# Shaping a minibinder for Immunity protein 26

The target is Immunity protein 26 from Capnocytophaga, or possibly one domain of it: MKKHLLEGKVIGIPLGEQLFLTGLITRQNKDILLGYFFKQTYRNLPTITEWKPSEVCLICLFSALGIKNKEWEIIGDFPMWNRQEWEVPTFKLRDPINESVYYAIAYDDNIISSKRYRITEEEAEKYYRDGIYGYKAVEAVLSNKI

The starting design, a 76-residue minibinder, is the first lead: NEIIGETDLPLEDFIILLLESHERNGIPVIAGPYPDPDDPHKFLVVLERQDGSEIFVNIVVDDDLIVKRFRMRDKD

Modelled complex:
Amino acid sequence: MKKHLLEGKVIGIPLGEQLFLTGLITRQNKDILLGYFFKQTYRNLPTITEWKPSEVCLICLFSALGIKNKEWEIIGDFPMWNRQEWEVPTFKLRDPINESVYYAIAYDDNIISSKRYRITEEEAEKYYRDGIYGYKAVEAVLSNKI
Amino acid sequence: NEIIGETDLPLEDFIILLLESHERNGIPVIAGPYPDPDDPHKFLVVLERQDGSEIFVNIVVDDDLIVKRFRMRDKD
Repeated sequence: MKKHLLEGKVIGIPLGEQLFLTGLITRQNKDILLGYFFKQTYRNLPTITEWKPSEVCLICLFSALGIKNKEWEIIGDFPMWNRQEWEVPTFKLRDPINESVYYAIAYDDNIISSKRYRITEEEAEKYYRDGIYGYKAVEAVLSNKI
Repeated sequence: NEIIGETDLPLEDFIILLLESHERNGIPVIAGPYPDPDDPHKFLVVLERQDGSEIFVNIVVDDDLIVKRFRMRDKD
């Protein structure tokens, strides 16, 4: 995958017959993307000039495979794209071995590497989940939010 | 039960391979690689199926972070 080619692109995520959500790709590291996904649904995908961000319902790292295999559509380049306006958020991790322990996961600005530090369960509630979502997993999560 | 494998992929490429080989099968979220606190050559990767069940992938690397062996097993 070409370096940073997808940053600032708006994508359509099919969730069923005449049912789409949209997302904005804000970072790229090879085939791993950072996406902001928006709550507004569409029967037909908007044109790029009609599109604007709505309420965010999910932020996650995810696989470019759905775009590469053309199951997810690229709508176009967000005309007001400004990288600094779209932060890489902190994510949460529940320790898979000791499930009473939580970490914050902080990625660098290009999502190449991360650092972790211990947080409380209460602090973890404000963060999205760490992990790289397959594109079908993104579809499933988004379906449960609408 | 468990699956044991050998490879010579860099750790980063192995993670991408795991993601891509499992996406179409409804496996979903890959977390890690998480370093073993006692062995710098060992990592844990967790795959979560859509039903919430987890697969642990225990990974052994050399000094250059090249994956040499891995072991996949259901958490429970």

The site centers on the target's Gly131 to Gly134 loop, which pairs with the binder's second strand through backbone hydrogen bonds. The binder's first helix lies against target Ile32, Ser63 and Leu65, while its sheet covers target Leu93, Pro96 and Ile97.

All structures and effects on binding described here are inferred from computed predictions rather than measured.

## The helix face and the sheet

Q: Binder Leu19, in the first helix, touches target Ser63 and Ile132. With valine in its place, is the predicted binding stronger or weaker than the current lead's?

A: Neither; it is about equivalent, and the lead stays. Val19 loses Ser63 but still reaches Ile132, which may suffice in this setting.

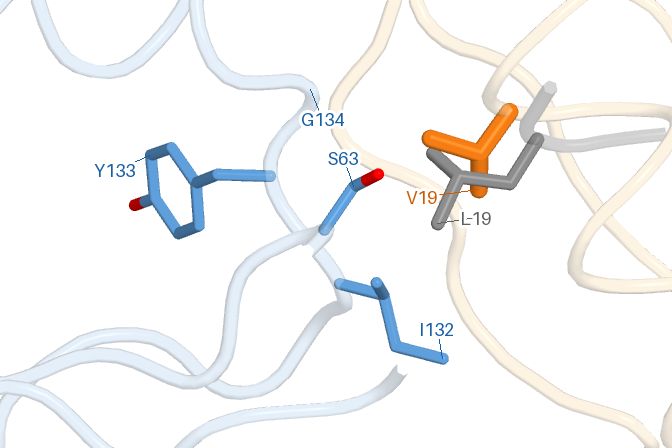
Valine in place of Leu19 near target Ser63 and Ile132, with the old side chain gray, the new one orange and target residues blue. Each close-up shows one of several predicted models, with close polar atoms joined by dashes; the text follows the consensus of the predictions, so the two can differ.

Q: Binder Glu12, in the helix, forms a salt bridge with target Lys30. In the sheet, Arg49 has no steady partner and Phe56 rests on target Pro96 and Ile97. Do tyrosine in place of Glu12, lysine in place of Arg49 and tryptophan in place of Phe56 give the target a stronger partner?

A: Yes, a far stronger one by prediction, and this becomes the current lead. Tyr12 trades the salt bridge for contact with target Ile32, Trp56 covers Pro96 and Ile97, and Lys49 stays unengaged. The aromatic replacements may bury more nonpolar surface, but none of the three is tested alone.

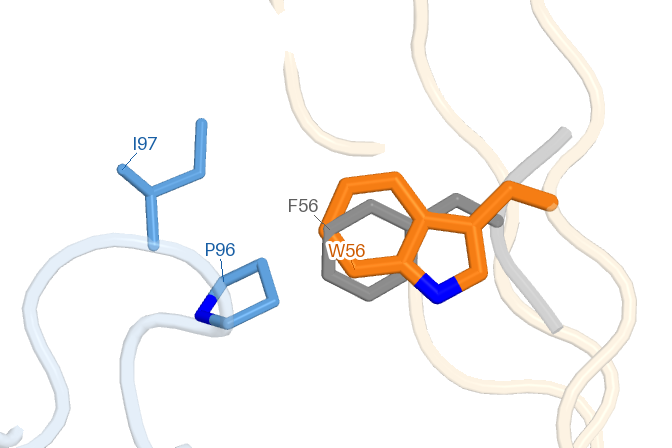
Tryptophan in place of Phe56, beside target Pro96 and Ile97.

## Around the target's central loop

Q: Binder Leu19 now touches target Ile132, Tyr133 and Gly134, loop residue Ile27 meets target Lys136 and Ala137, and Ile30 pairs its backbone with Ile132. Is binding lost with phenylalanine in place of Leu19 and leucine in place of both Ile27 and Ile30?

A: Yes, predicted binding declines sharply, so the lead stays. Phe19 adds target Ser63, Leu27 loses Ala137, and Leu30 keeps the pairing. Binder Glu20 also loses target Leu65 and Lys68. The bulky ring may displace the helix, though the three effects cannot be separated.

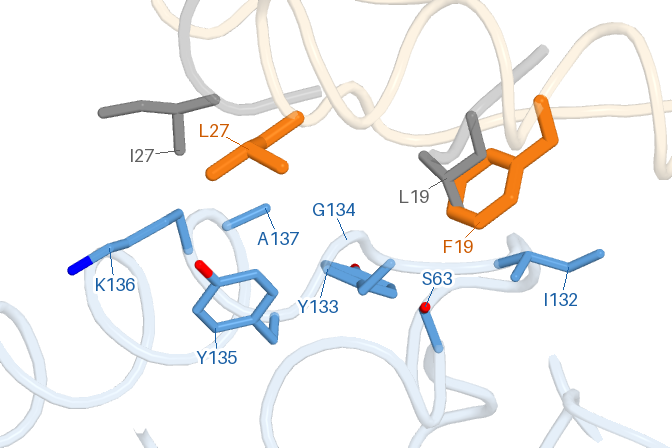
Phenylalanine in place of Leu19 and leucine in place of Ile27, with target Ser63 and Ile132 through Ala137.

Q: With binder Leu19 lying along target Ile132 to Gly134 in the current lead, what is the expected effect of valine in its place?

A: It is expected to diminish binding greatly, and leucine stays. Val19 only grazes target Ser63, Ile132 and Gly134, and binder Arg24 loses its bonds to target Glu71 and Tyr135. The starting design tolerates this replacement, so the need for leucine's reach seems to depend on its surroundings.

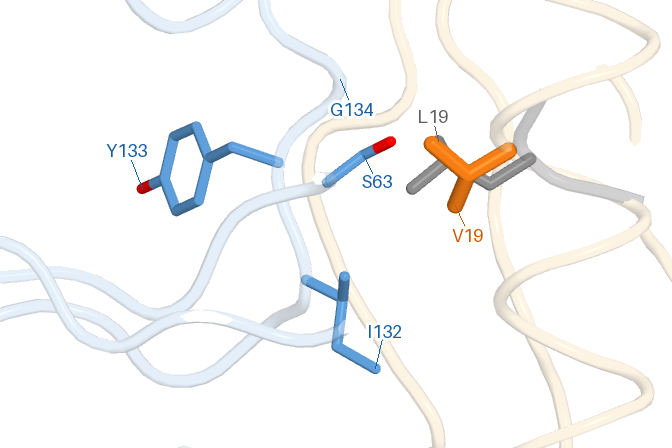
Valine in place of Leu19, with target Ser63, Ile132, Tyr133 and Gly134.

## The second strand and the polar side of the helix

Q: Binder Tyr34, in the second strand, leans on target Leu93 and Pro96. Does phenylalanine in its place make a better binder?

A: No, a far worse one by prediction, and it is set aside. Phe34 lacks only the hydroxyl and touches the same residues, so the contacts do not explain the drop.

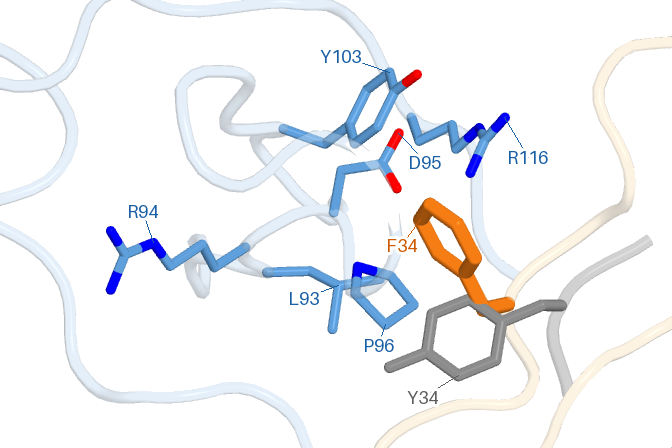
Phenylalanine in place of Tyr34, near target Leu93 through Pro96.

Q: In the helix, binder Glu20 touches target Leu65, pairs with Lys68 and lies near the like-charged Asp31. Binder Glu23 meets target Leu65, Gly134 and Tyr135, hydrogen bonding to the Tyr135 backbone, while Tyr34 covers target Leu93 and Pro96. With leucine in place of Glu20, histidine in place of Glu23 and glutamate in place of Tyr34, is binding tighter or looser?

A: Far looser, as modelled, and the lead stays. The variant cannot be placed reliably on the target, so its contacts are unknown. Lost polar bonds or a new charge beside a nonpolar patch could contribute.

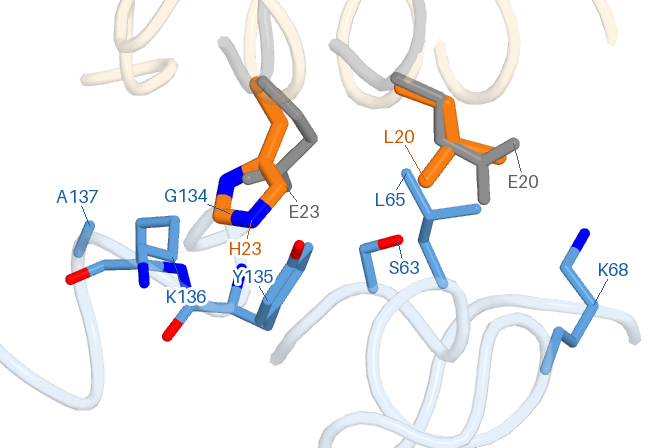
Histidine in place of Glu23 and leucine in place of Glu20, overlaid on the lead's pose near target Leu65, Lys68 and Tyr135.

Q: Binder Ala31, in the second strand, just brushes target Arg129. Which better describes glutamine in its place: a stronger binder or a weaker one?

A: Neither; predicted binding is about equivalent, and alanine stays. Gln31 only skims target Arg129 and Asp130, so its extra length appears to add little.

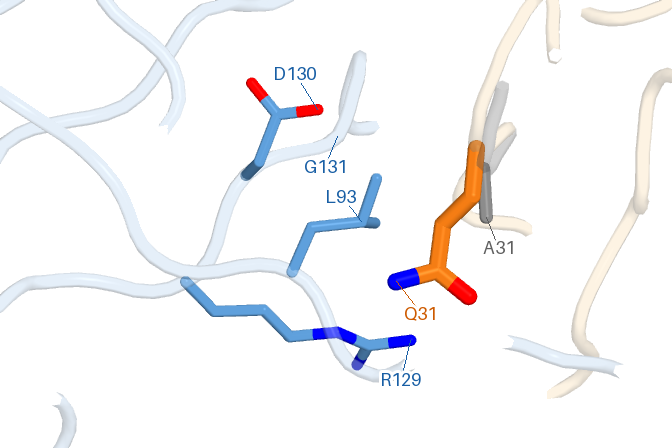
Glutamine in place of Ala31, near target Arg129, Asp130 and Gly131.

Q: Binder Arg24, in the helix, forms a salt bridge with target Glu71 and a hydrogen bond with Tyr135, close to the like-charged Lys136. Does tyrosine in its place give the target a stronger partner?

A: No, a much weaker one is predicted, and arginine stays. Tyr24 finds no steady contact, which suggests that a rigid, neutral ring suits this polar edge poorly.

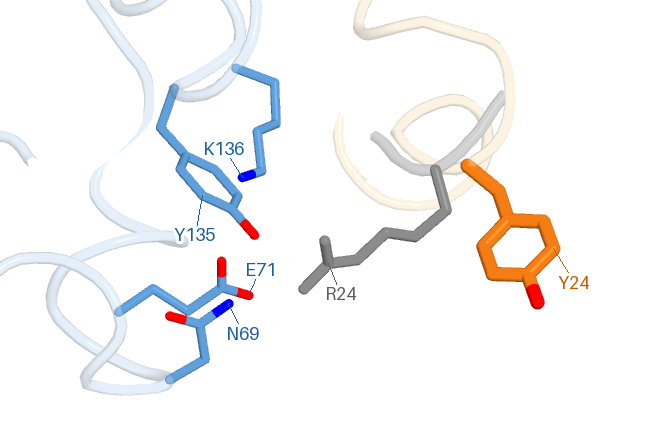
Tyrosine in place of Arg24, near target Glu71, Tyr135 and Lys136.

Q: Binder Glu20 still touches target Leu65 and pairs with Lys68, near the target's Asp31. Is binding lost with aspartate in its place?

A: No, predicted binding is gained, and this becomes the current lead. Asp20 gives up the salt bridge, keeps Leu65 and hydrogen bonds to target Ser63. The shorter acid probably benefits from that bond and from less repulsion by Asp31.

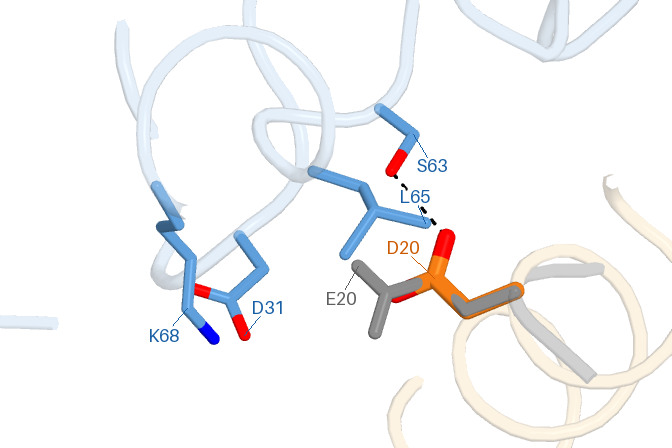
Aspartate in place of Glu20, with target Asp31, Ser63, Leu65 and Lys68.

## The rim of the interface

Q: Binder Arg24 now only grazes target Glu71, Glu48 in the third strand forms a salt bridge with target Arg129, and loop residue Gln50 brushes target Ala140. What is the expected effect of tyrosine in place of Arg24, tryptophan in place of Glu48 and isoleucine in place of Gln50?

A: Binding is expected to fall steeply, so the lead stays. The new side chains meet target Leu65, Arg129 and Ala140 respectively, but the salt bridge disappears and binder Glu23 loses target Leu65 and Tyr135. Added packing apparently fails to repay the lost polar bonds. Tyr24, unfavorable alone earlier, may contribute.

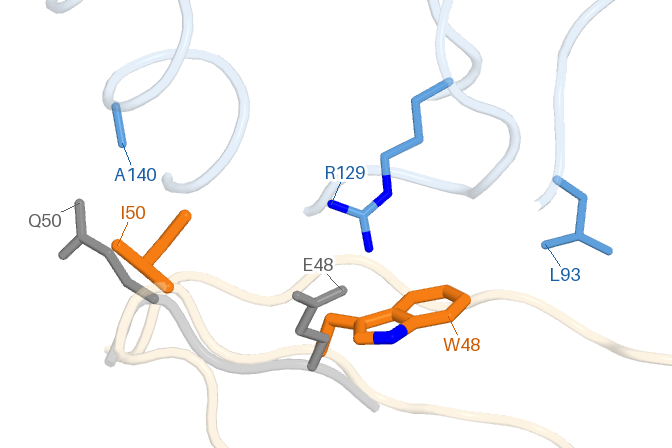
Tryptophan in place of Glu48 and isoleucine in place of Gln50, with target Leu93, Arg129 and Ala140.

Q: Binder Pro33, in the second strand, scarcely reaches target Arg116. Does leucine in its place make a better binder?

A: Yes, by prediction it does, and this becomes the current lead. Leu33 merely brushes target Leu93. Elsewhere, binder Tyr12 gains target Ile132, Glu23 bonds to the target's Ala137 backbone, and Arg24 takes over target Leu65 from Glu23, while Ile27 loses its contacts. The benefit may be indirect, since removing proline frees the strand's backbone to settle differently.

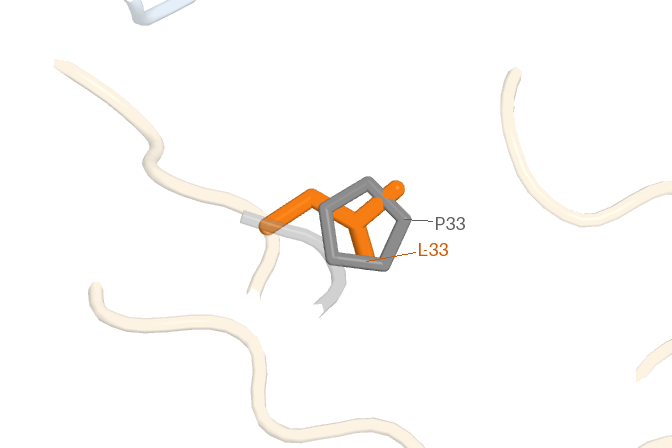
Leucine in place of Pro33, with no target residue near enough to draw.

## The pairing strand and its neighbors

Q: In the helix, binder Asp13 forms a salt bridge with target Lys30, and Ile16 touches target Asp31, Ile32 and Ser63. Binder Ile30 now rests against target Arg129, Gly131 and Tyr133. With serine in place of Asp13, valine in place of Ile16 and phenylalanine in place of Ile30, is binding tighter or looser?

A: Neither; it is modelled to bind about as well, and the lead stays. Ser13 loses the salt bridge, Val16 keeps only Ile32, and Phe30 adds target Asp130. Gains and losses may cancel, or each may be small.

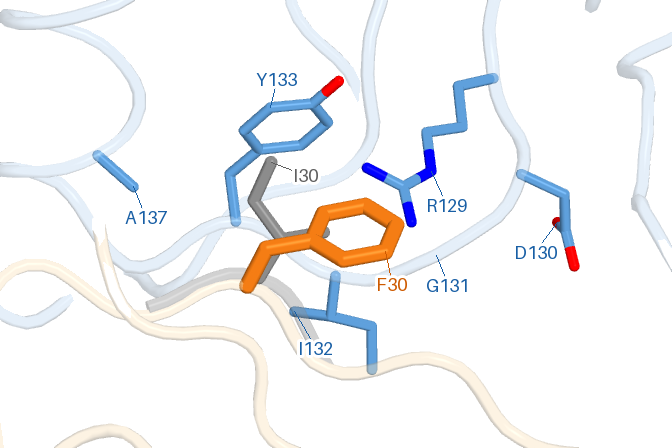
Phenylalanine in place of Ile30, beside target Arg129 through Tyr133.

Q: Binder Tyr34 still covers target Leu93 and Pro96. Does lysine in its place give a stronger binder or a weaker one?

A: Neither; computed binding is about equivalent, and tyrosine stays. Lys34 keeps Pro96 and forms a salt bridge with target Asp95, perhaps offsetting the loss of Leu93.

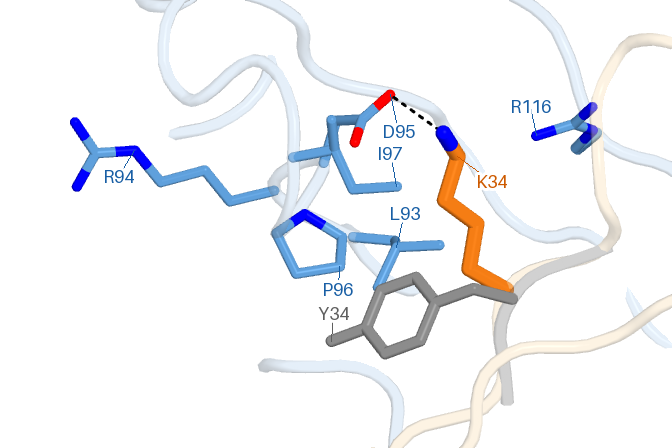
Lysine in place of Tyr34, near target Leu93, Asp95 and Pro96.

Q: Binder Ala31 now pairs its backbone with target Ile132. Does aspartate in its place give the target a stronger partner?

A: No, a roughly equivalent one is predicted, and alanine stays. The aspartate keeps the pairing and adds a hydrogen bond to the Ile132 backbone, while binder Glu23 loses its packing against target Tyr135. As with glutamine, the side chain here seems to matter little.

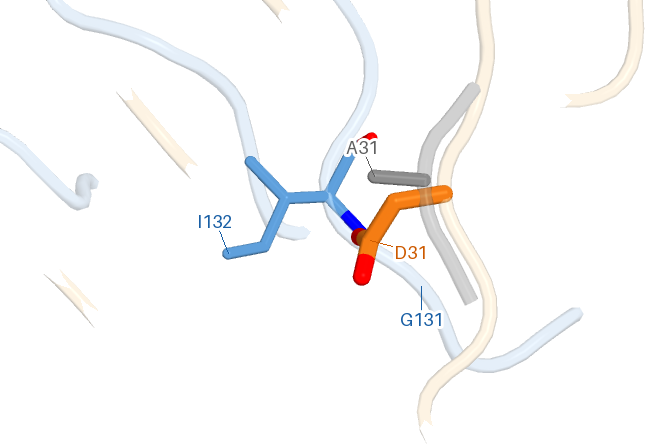
Aspartate in place of Ala31, beside target Gly131 and Ile132.

Q: In the current lead, where binder Tyr34 meets target Leu93 and Pro96, is binding lost with phenylalanine in its place?

A: No, predicted binding is preserved, and the lead stays. Phe34 keeps the same partners. The hydroxyl seems dispensable here, though the contacts do not reveal why the earlier lead responds so differently.

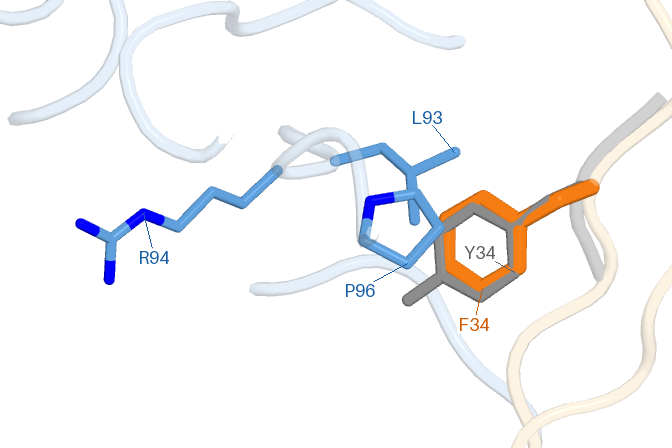
Phenylalanine in place of Tyr34, with target Leu93, Arg94 and Pro96.

Q: Binder Ile30 sits against target Arg129, Gly131 and Tyr133. What is the expected effect of leucine in its place?

A: It is expected to have essentially no effect, and isoleucine stays. Leu30 keeps those neighbors and adds target Ile132. This hints that Phe19 or Leu27 drives the earlier decline involving Leu30, although the lead differs.

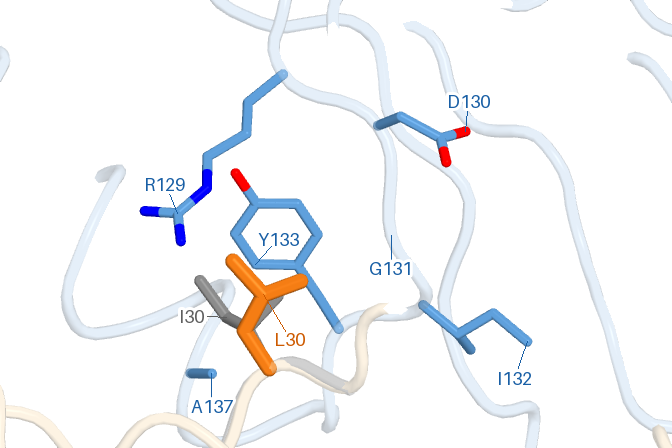
Leucine in place of Ile30, beside target Arg129 through Tyr133.

## The whole interface

The best design overall carries Tyr12, Asp20, Leu33, Lys49 and Trp56. It has a confidently modelled interface and is predicted to bind far better than the start: NEIIGETDLPLYDFIILLLDSHERNGIPVIAGLYPDPDDPHKFLVVLEKQDGSEIWVNIVVDDDLIVKRFRMRDKD

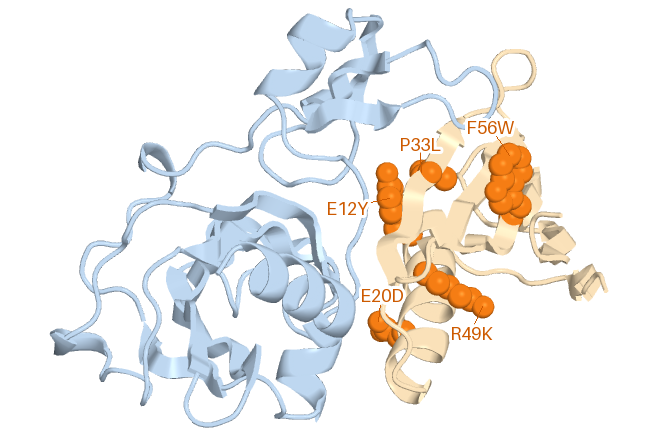
The final complex, with the target pale blue, the binder pale orange and side chains that differ from the start as orange spheres.

The predictions favor a binder strand whose backbone, at positions 29 and 31, pairs with target Gly134 and Ile132. Nonpolar side chains surround it: leucine at binder position 19 against the central loop, and isoleucine or leucine at 30. Tyr12 on target Ile32 and Trp56 on target Pro96 and Ile97 are favored as part of a joint change. Leucine is preferred to proline at 33, while 31 accepts varied side chains.

Among the polar positions, the predictions favor a short acid at 20 for target Ser63, glutamate at 23 for the target backbone from Tyr135 to Ala137, arginine at 24, and glutamate at 48 opposite target Arg129, although 23 and 48 are never varied alone. They disfavor tyrosine at 24 and trading several polar contacts for hydrophobic bulk. Valine at 19 and phenylalanine at 34 are also best avoided, since each is neutral in one setting and very costly to predicted binding in another.